Scientist: The target is a DsrE family protein from the PVC group: MKVAIIVISDPQSGGDEAEGRAINALVLAHECKEGGDEVALIFKGAGTRWPERLSRLDHRASALYNSVRDTVRGASRTCAKNFGAAESAVAAGVPLIADTPLAGTEGVLGLRPYLADDWKLVVF

The starting nanobody, numbered sequentially like the target and not by an antibody scheme, is: QVQLVESGGGLVQPGGSLRLSCAASGFTVSKYVIAWFRQAPGKEREGVSWLFARSDVTTYVDSVKDRFTISRHNANNTVYLQMNMLKPEDTAIYYCAAINPLALGVRARNADYWGQGTQVTVSS

Colleague: The structures and binding outcomes are all predictions, with no experimental measurements behind them.

Scientist: In the binder's CDR2, Ser55 hydrogen-bonds to the backbone of target Asn66. Is S55R likely to be harmful to binding?

Colleague: Yes, likely very harmful. The variant has no reliable bound position, so its contacts can't be read. Arginine may be too large for a site so close to the target's backbone.

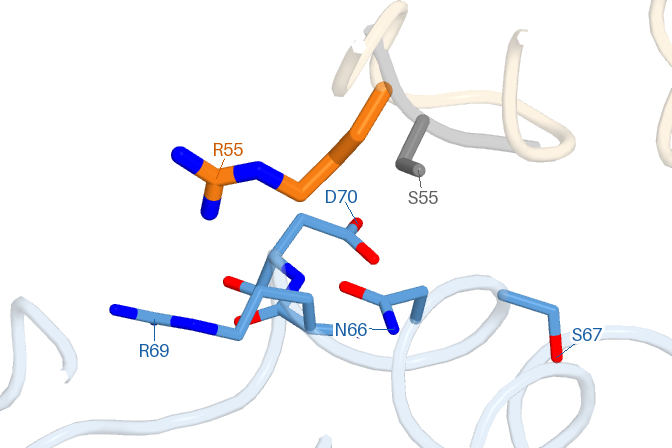
S55R near target Asn66, Ser67, Arg69 and Asp70, with the old side chain gray, the new one orange and target residues blue. Each close-up shows one of several predicted models, with close polar atoms joined by dashes; the description keeps to bonds found in a majority of the models.

Scientist: Binder Gly105, in CDR3, forms a backbone-to-backbone hydrogen bond with target Arg60. Quick sanity check on G105E: gain, loss, or wash?

Colleague: A large predicted loss, with no convincing docking. Having no side chain probably lets glycine bring the two backbones together, whereas glutamate needs room and may bend the loop differently.

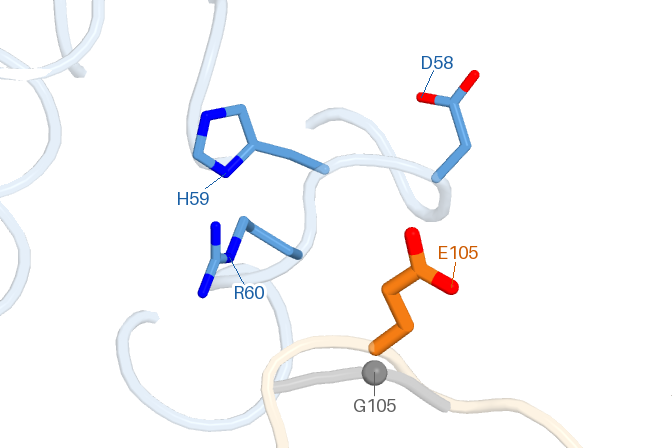
G105E laid onto the earlier design's pose, beside target Asp58, His59 and Arg60.

Scientist: Binder Arg107, also in CDR3, only grazes target Asp58. Would you classify binding after R107H as increased, decreased, or unchanged?

Colleague: About unchanged in the prediction, so the starting design remains the incumbent, our best so far. Histidine brushes the same aspartate, which suggests that arginine's positive charge contributes little here.

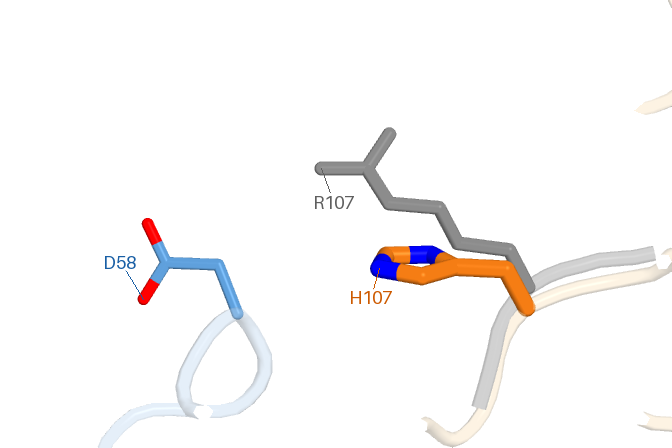
R107H beside target Asp58.

Scientist: Binder Phe52, in CDR2, rests against Ala63 and Asn66 on a target helix. Does F52N cost us anything?

Colleague: Yes, much of the predicted binding is lost, and the nanobody's placement becomes uncertain. A small polar amide probably can't replace the broad surface that the ring lays against the helix.

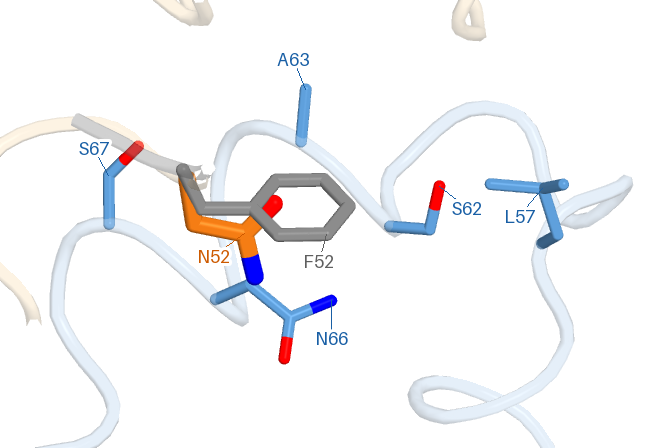
F52N among target Leu57, Ser62, Ala63, Asn66 and Ser67.

Scientist: Is F52M, which replaces that same ring with a hydrophobic chain, likely to be harmful?

Colleague: Yes, likely severely so, and again no dependable complex emerges. Hydrophobicity alone seems insufficient, since flexible methionine lacks the flat, rigid shape of an aromatic ring.

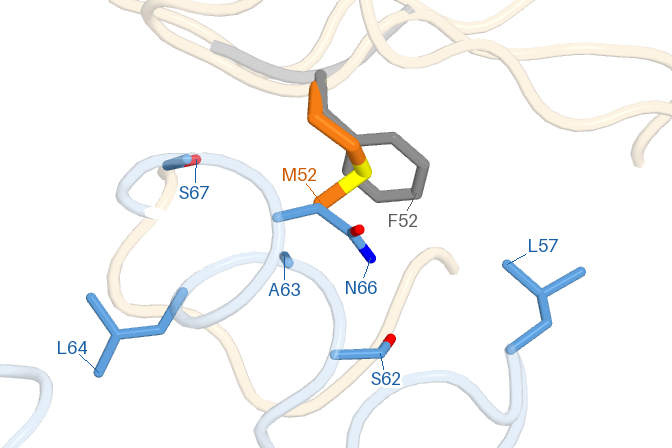
F52M laid onto the earlier design's pose, near target Leu57, Ala63, Leu64 and Asn66.

Scientist: Binder Val57 in CDR2 lies against target Asn66 and Arg69, and binder Val106 in CDR3 against target Leu57 and Ala63. Is V57D+V106I a gain, loss, or wash?

Colleague: A heavy computed loss, leaving no trustworthy arrangement. Aspartate may be costly to shield from water, even near an arginine, or isoleucine may crowd its site. The pair doesn't tell us which substitution is responsible.

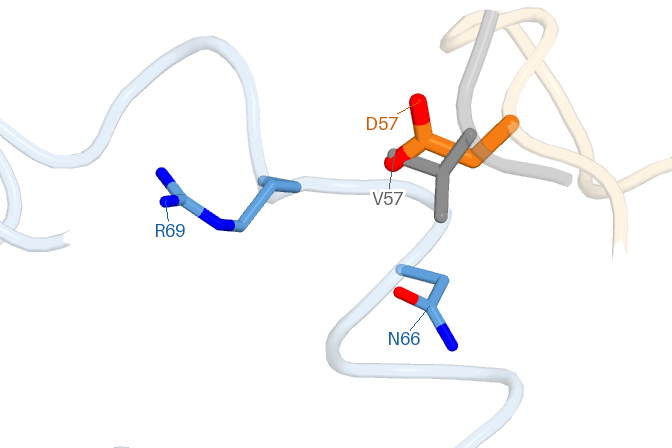
V57D beside target Asn66 and Arg69.

Scientist: Back to binder Phe52, against target Ala63 and Asn66. How would you classify binding with F52Y?

Colleague: Predicted to increase, so this variant becomes the incumbent. Tyrosine keeps both contacts, although a backbone hydrogen bond between binder Pro101 and target Leu64 disappears. Retaining the ring probably preserves the fit, but the contacts don't explain why the added hydroxyl helps.

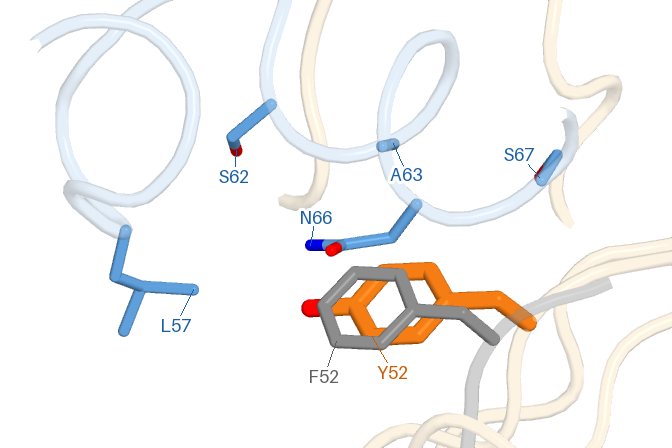
F52Y among target Leu57, Ser62, Ala63, Asn66 and Ser67.

Scientist: Now binder Tyr52 covers target Ala63 and Asn66. Is there any cost to Y52S?

Colleague: Yes, a large predicted one, with no clear binding mode left. Serine offers a hydroxyl without a ring. Together with asparagine and methionine, it points to the aromatic surface as what this position needs.

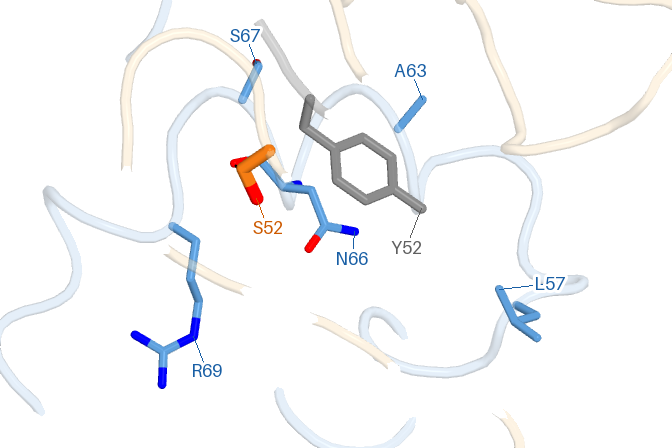
Y52S near target Leu57, Ala63, Asn66, Ser67 and Arg69.

Scientist: Binder Arg54 in CDR2 leans on target Glu34 and forms a salt bridge with it, while its backbone hydrogen-bonds to target Lys33. Binder Pro101 in CDR3 skims target His30, Leu64 and Ser67. Is R54Y+P101H likely to be harmful?

Colleague: Yes, likely very harmful, and the modelled complex is too uncertain to interpret. Tyrosine removes a charge, while histidine replaces a residue that restrains the loop. Either ring might also crowd the target, but their effects can't be separated.

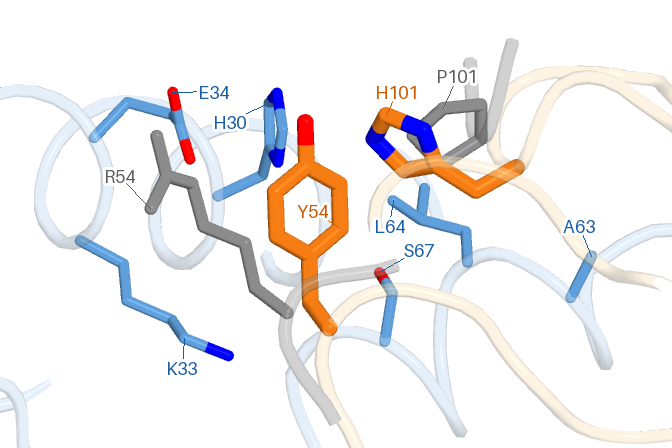
R54Y+P101H near target His30, Lys33, Glu34, Ala63, Leu64 and Ser67.

Scientist: Binder Ser30 in CDR1 has no lasting target contact, and binder Arg54 has those links to target Lys33 and Glu34. Quick check on S30R+R54G: gain, loss, or wash?

Colleague: A predicted gain, and both substitutions join F52Y in the incumbent. Binder Gly54 keeps the backbone bond to target Lys33, while binder Arg30 finds no steady partner. The salt bridge appears dispensable in this combination. Glycine may relax the loop, but neither substitution can take the credit alone.

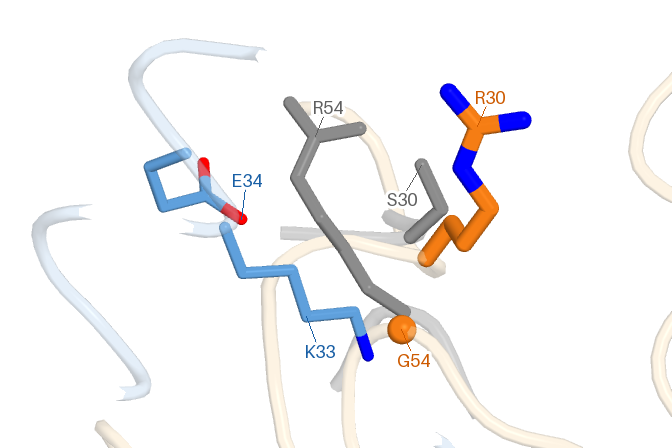
S30R+R54G, with target Lys33 and Glu34.

Scientist: Binder Val33 in CDR1 lightly touches target Ala63 and Ser67, and binder Val57 sits against target Asn66 and Arg69. Is binding increased, decreased, or unchanged by V33N+V57S?

Colleague: Decreased, by prediction. Binder Asn33 just reaches target Ala63, and binder Ser57 trades its packing for a hydrogen bond to the backbone of target Asn66. Binder Ser55 settles against target Ser67 and Asp70, but binder Ala53 and Leu102 lose their links to target Ser67 and Leu64, respectively. The new polar contact may not repay the lost packing.

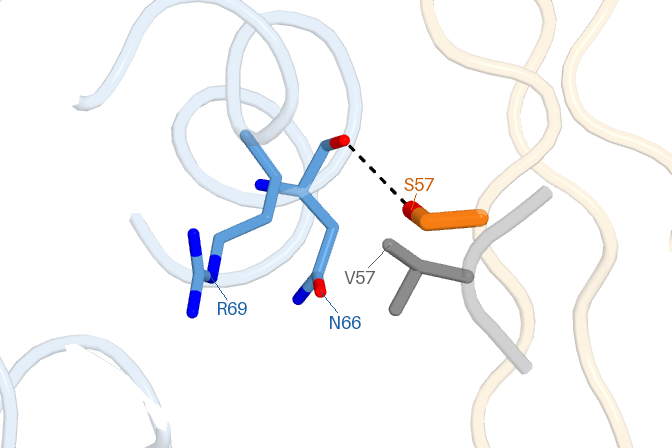
V57S beside target Asn66 and Arg69.

Scientist: Binder Ser55 still bonds to the backbone of target Asn66. Does S55N cost us anything?

Colleague: No cost; predicted binding holds, and the incumbent keeps serine. Asparagine retains that bond, adds one to the backbone of target Ser67, and both bonds with and rests against target Asp70. At target Leu64, binder Pro101 regains its backbone bond while binder Leu102 loses its packing. The extra hydrogen bonds may merely replace ones made with water.

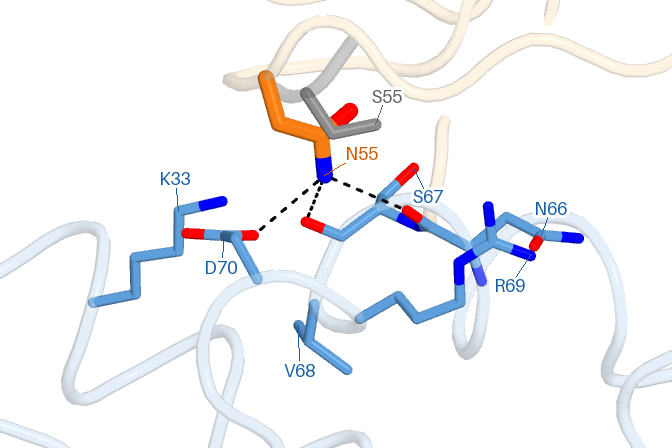
S55N near target Lys33, Asn66, Ser67, Arg69 and Asp70.

Scientist: Binder Leu102 in CDR3 nestles against target His30 and Leu64. Is L102Y likely to harm binding?

Colleague: Yes, likely by a wide margin. Yet tyrosine keeps both contacts, reaches target Val27 and hydrogen-bonds to target His30, so the contacts don't account for the drop. Perhaps the larger, more polar side chain fits between these helices only with strain.

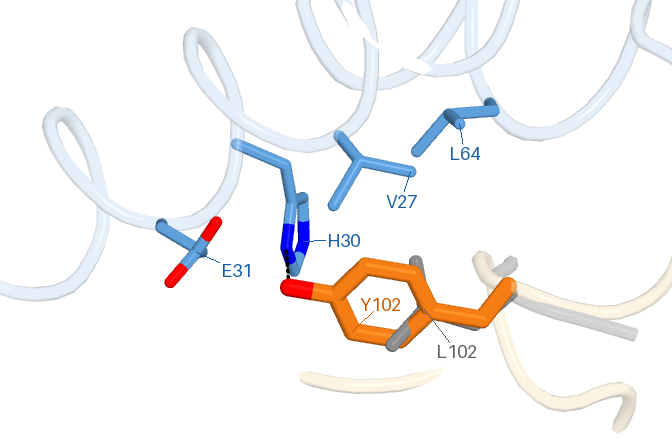
L102Y among target Val27, His30, Glu31 and Leu64.

Scientist: Binder Val33 makes only glancing contact with target Ala63 and Ser67. V33L: gain, loss, or wash?

Colleague: A computed wash, so valine stays. Leucine sits more firmly against target Ala63, but the backbone of binder Ala53 loses its hydrogen bond to target Ser67. The position seems to tolerate a larger hydrophobic group without profiting from it.

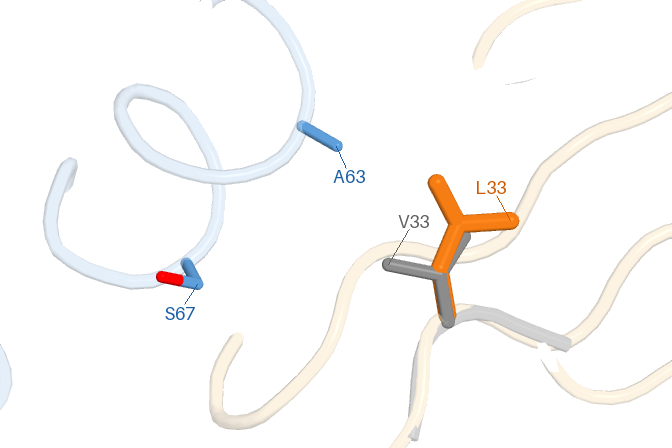
V33L beside target Ala63 and Ser67.

Scientist: In the incumbent's CDR2, Ala53 has that backbone bond to target Ser67. How do you classify binding with A53G?

Colleague: Increased in the prediction, so A53G is carried forward. Glycine itself has no persistent target contact, and binder Val106 comes away from target Leu57, but binder Ser55 now presses against target Ser67 and Asp70. Adjacent glycines may let CDR2 settle more comfortably along the helix.

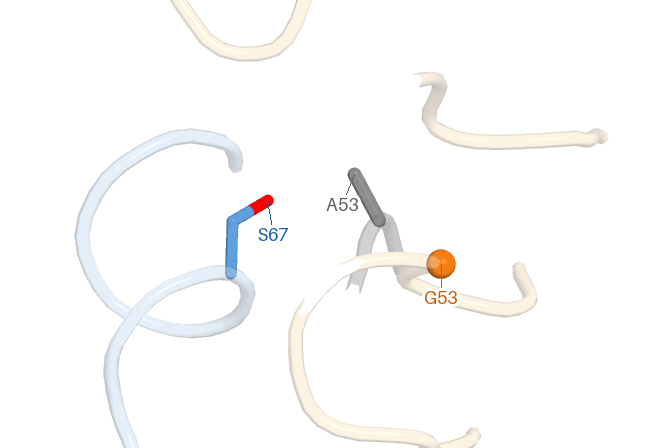
A53G beside target Ser67.

Scientist: Binder Tyr52 contacts target Ala63 and Asn66, and binder Val57 contacts target Asn66 and Arg69. Does Y52F+V57I cost us anything?

Colleague: Yes, predicted binding falls. Phenylalanine keeps the ring's contacts, isoleucine holds only target Arg69, and binder Val106 regains target Leu57. The result fits the earlier preference for tyrosine, though isoleucine may contribute too.

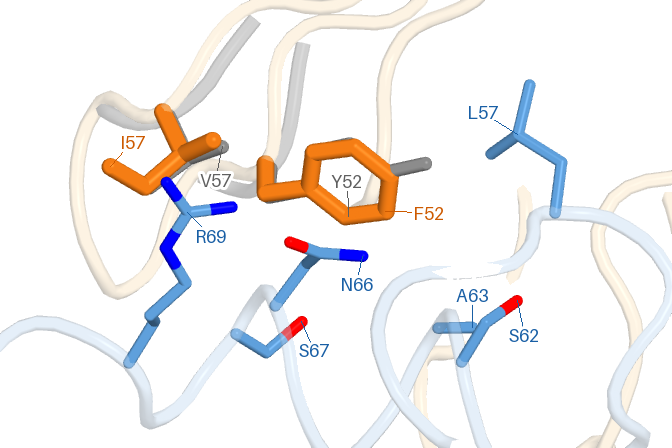
Y52F+V57I near target Leu57, Ala63, Asn66 and Arg69.

Scientist: With CDR2 altered, binder Gly105 still pairs its backbone with that of target Arg60. Is G105E likely to be harmful in this incumbent?

Colleague: Yes, likely very harmful, once more without a credible bound structure. The apparent need for glycine here seems local to CDR3, since the substitutions elsewhere don't relieve it.

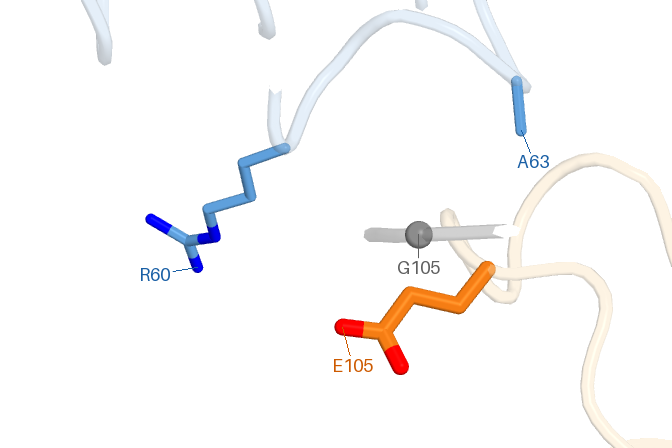
G105E near target Arg60 and Ala63.

Scientist: Which design comes out best overall?

Colleague: The one carrying S30R+F52Y+A53G+R54G. It is predicted to bind far better than the start, with moderate confidence in its modelled interface. Its sequence is: QVQLVESGGGLVQPGGSLRLSCAASGFTVRKYVIAWFRQAPGKEREGVSWLYGGSDVTTYVDSVKDRFTISRHNANNTVYLQMNMLKPEDTAIYYCAAINPLALGVRARNADYWGQGTQVTVSS

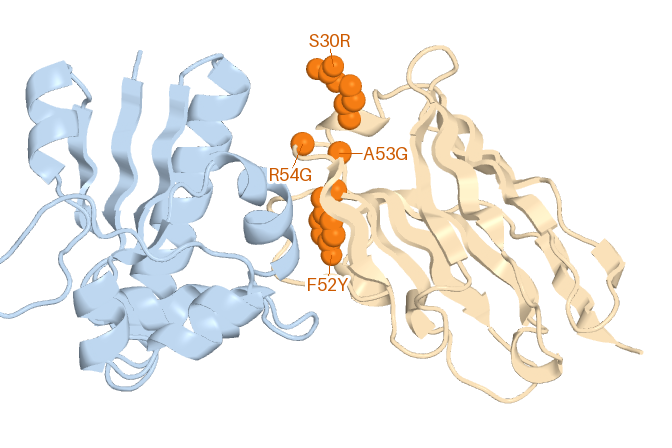
The whole final complex, with the target pale blue, the binder pale orange and side chains that differ from the start as orange spheres.

Scientist: So what does this target want from a binder?

Colleague: The predictions favor an aromatic ring at binder position 52, preferably tyrosine, against target Ala63 and Asn66. Beside it they favor small residues: glycine at 53, serine or asparagine at 55 to bond with the target's backbone, and glycine at 54, though that comes only together with S30R. Valine at binder position 57 covers target Asn66 and Arg69, and every variant replacing it fares worse, always with a second substitution present.

In CDR3, they favor binder Leu102 against target His30 and Leu64, and binder Gly105 for the backbone bond to target Arg60. Binder Trp50 and Thr59 meet target Leu57, while binder Pro101, Leu104 and Val106 meet target His30, Ile23 and Ala63, respectively, although none of these is varied alone.

The changes to avoid in the binder are losing the ring at 52 and placing arginine at 55, tyrosine at 102 or glutamate at 105. Predicted binding to this surface seems to depend more on side chains of fitting size and shape than on extra hydrogen bonds or salt bridges.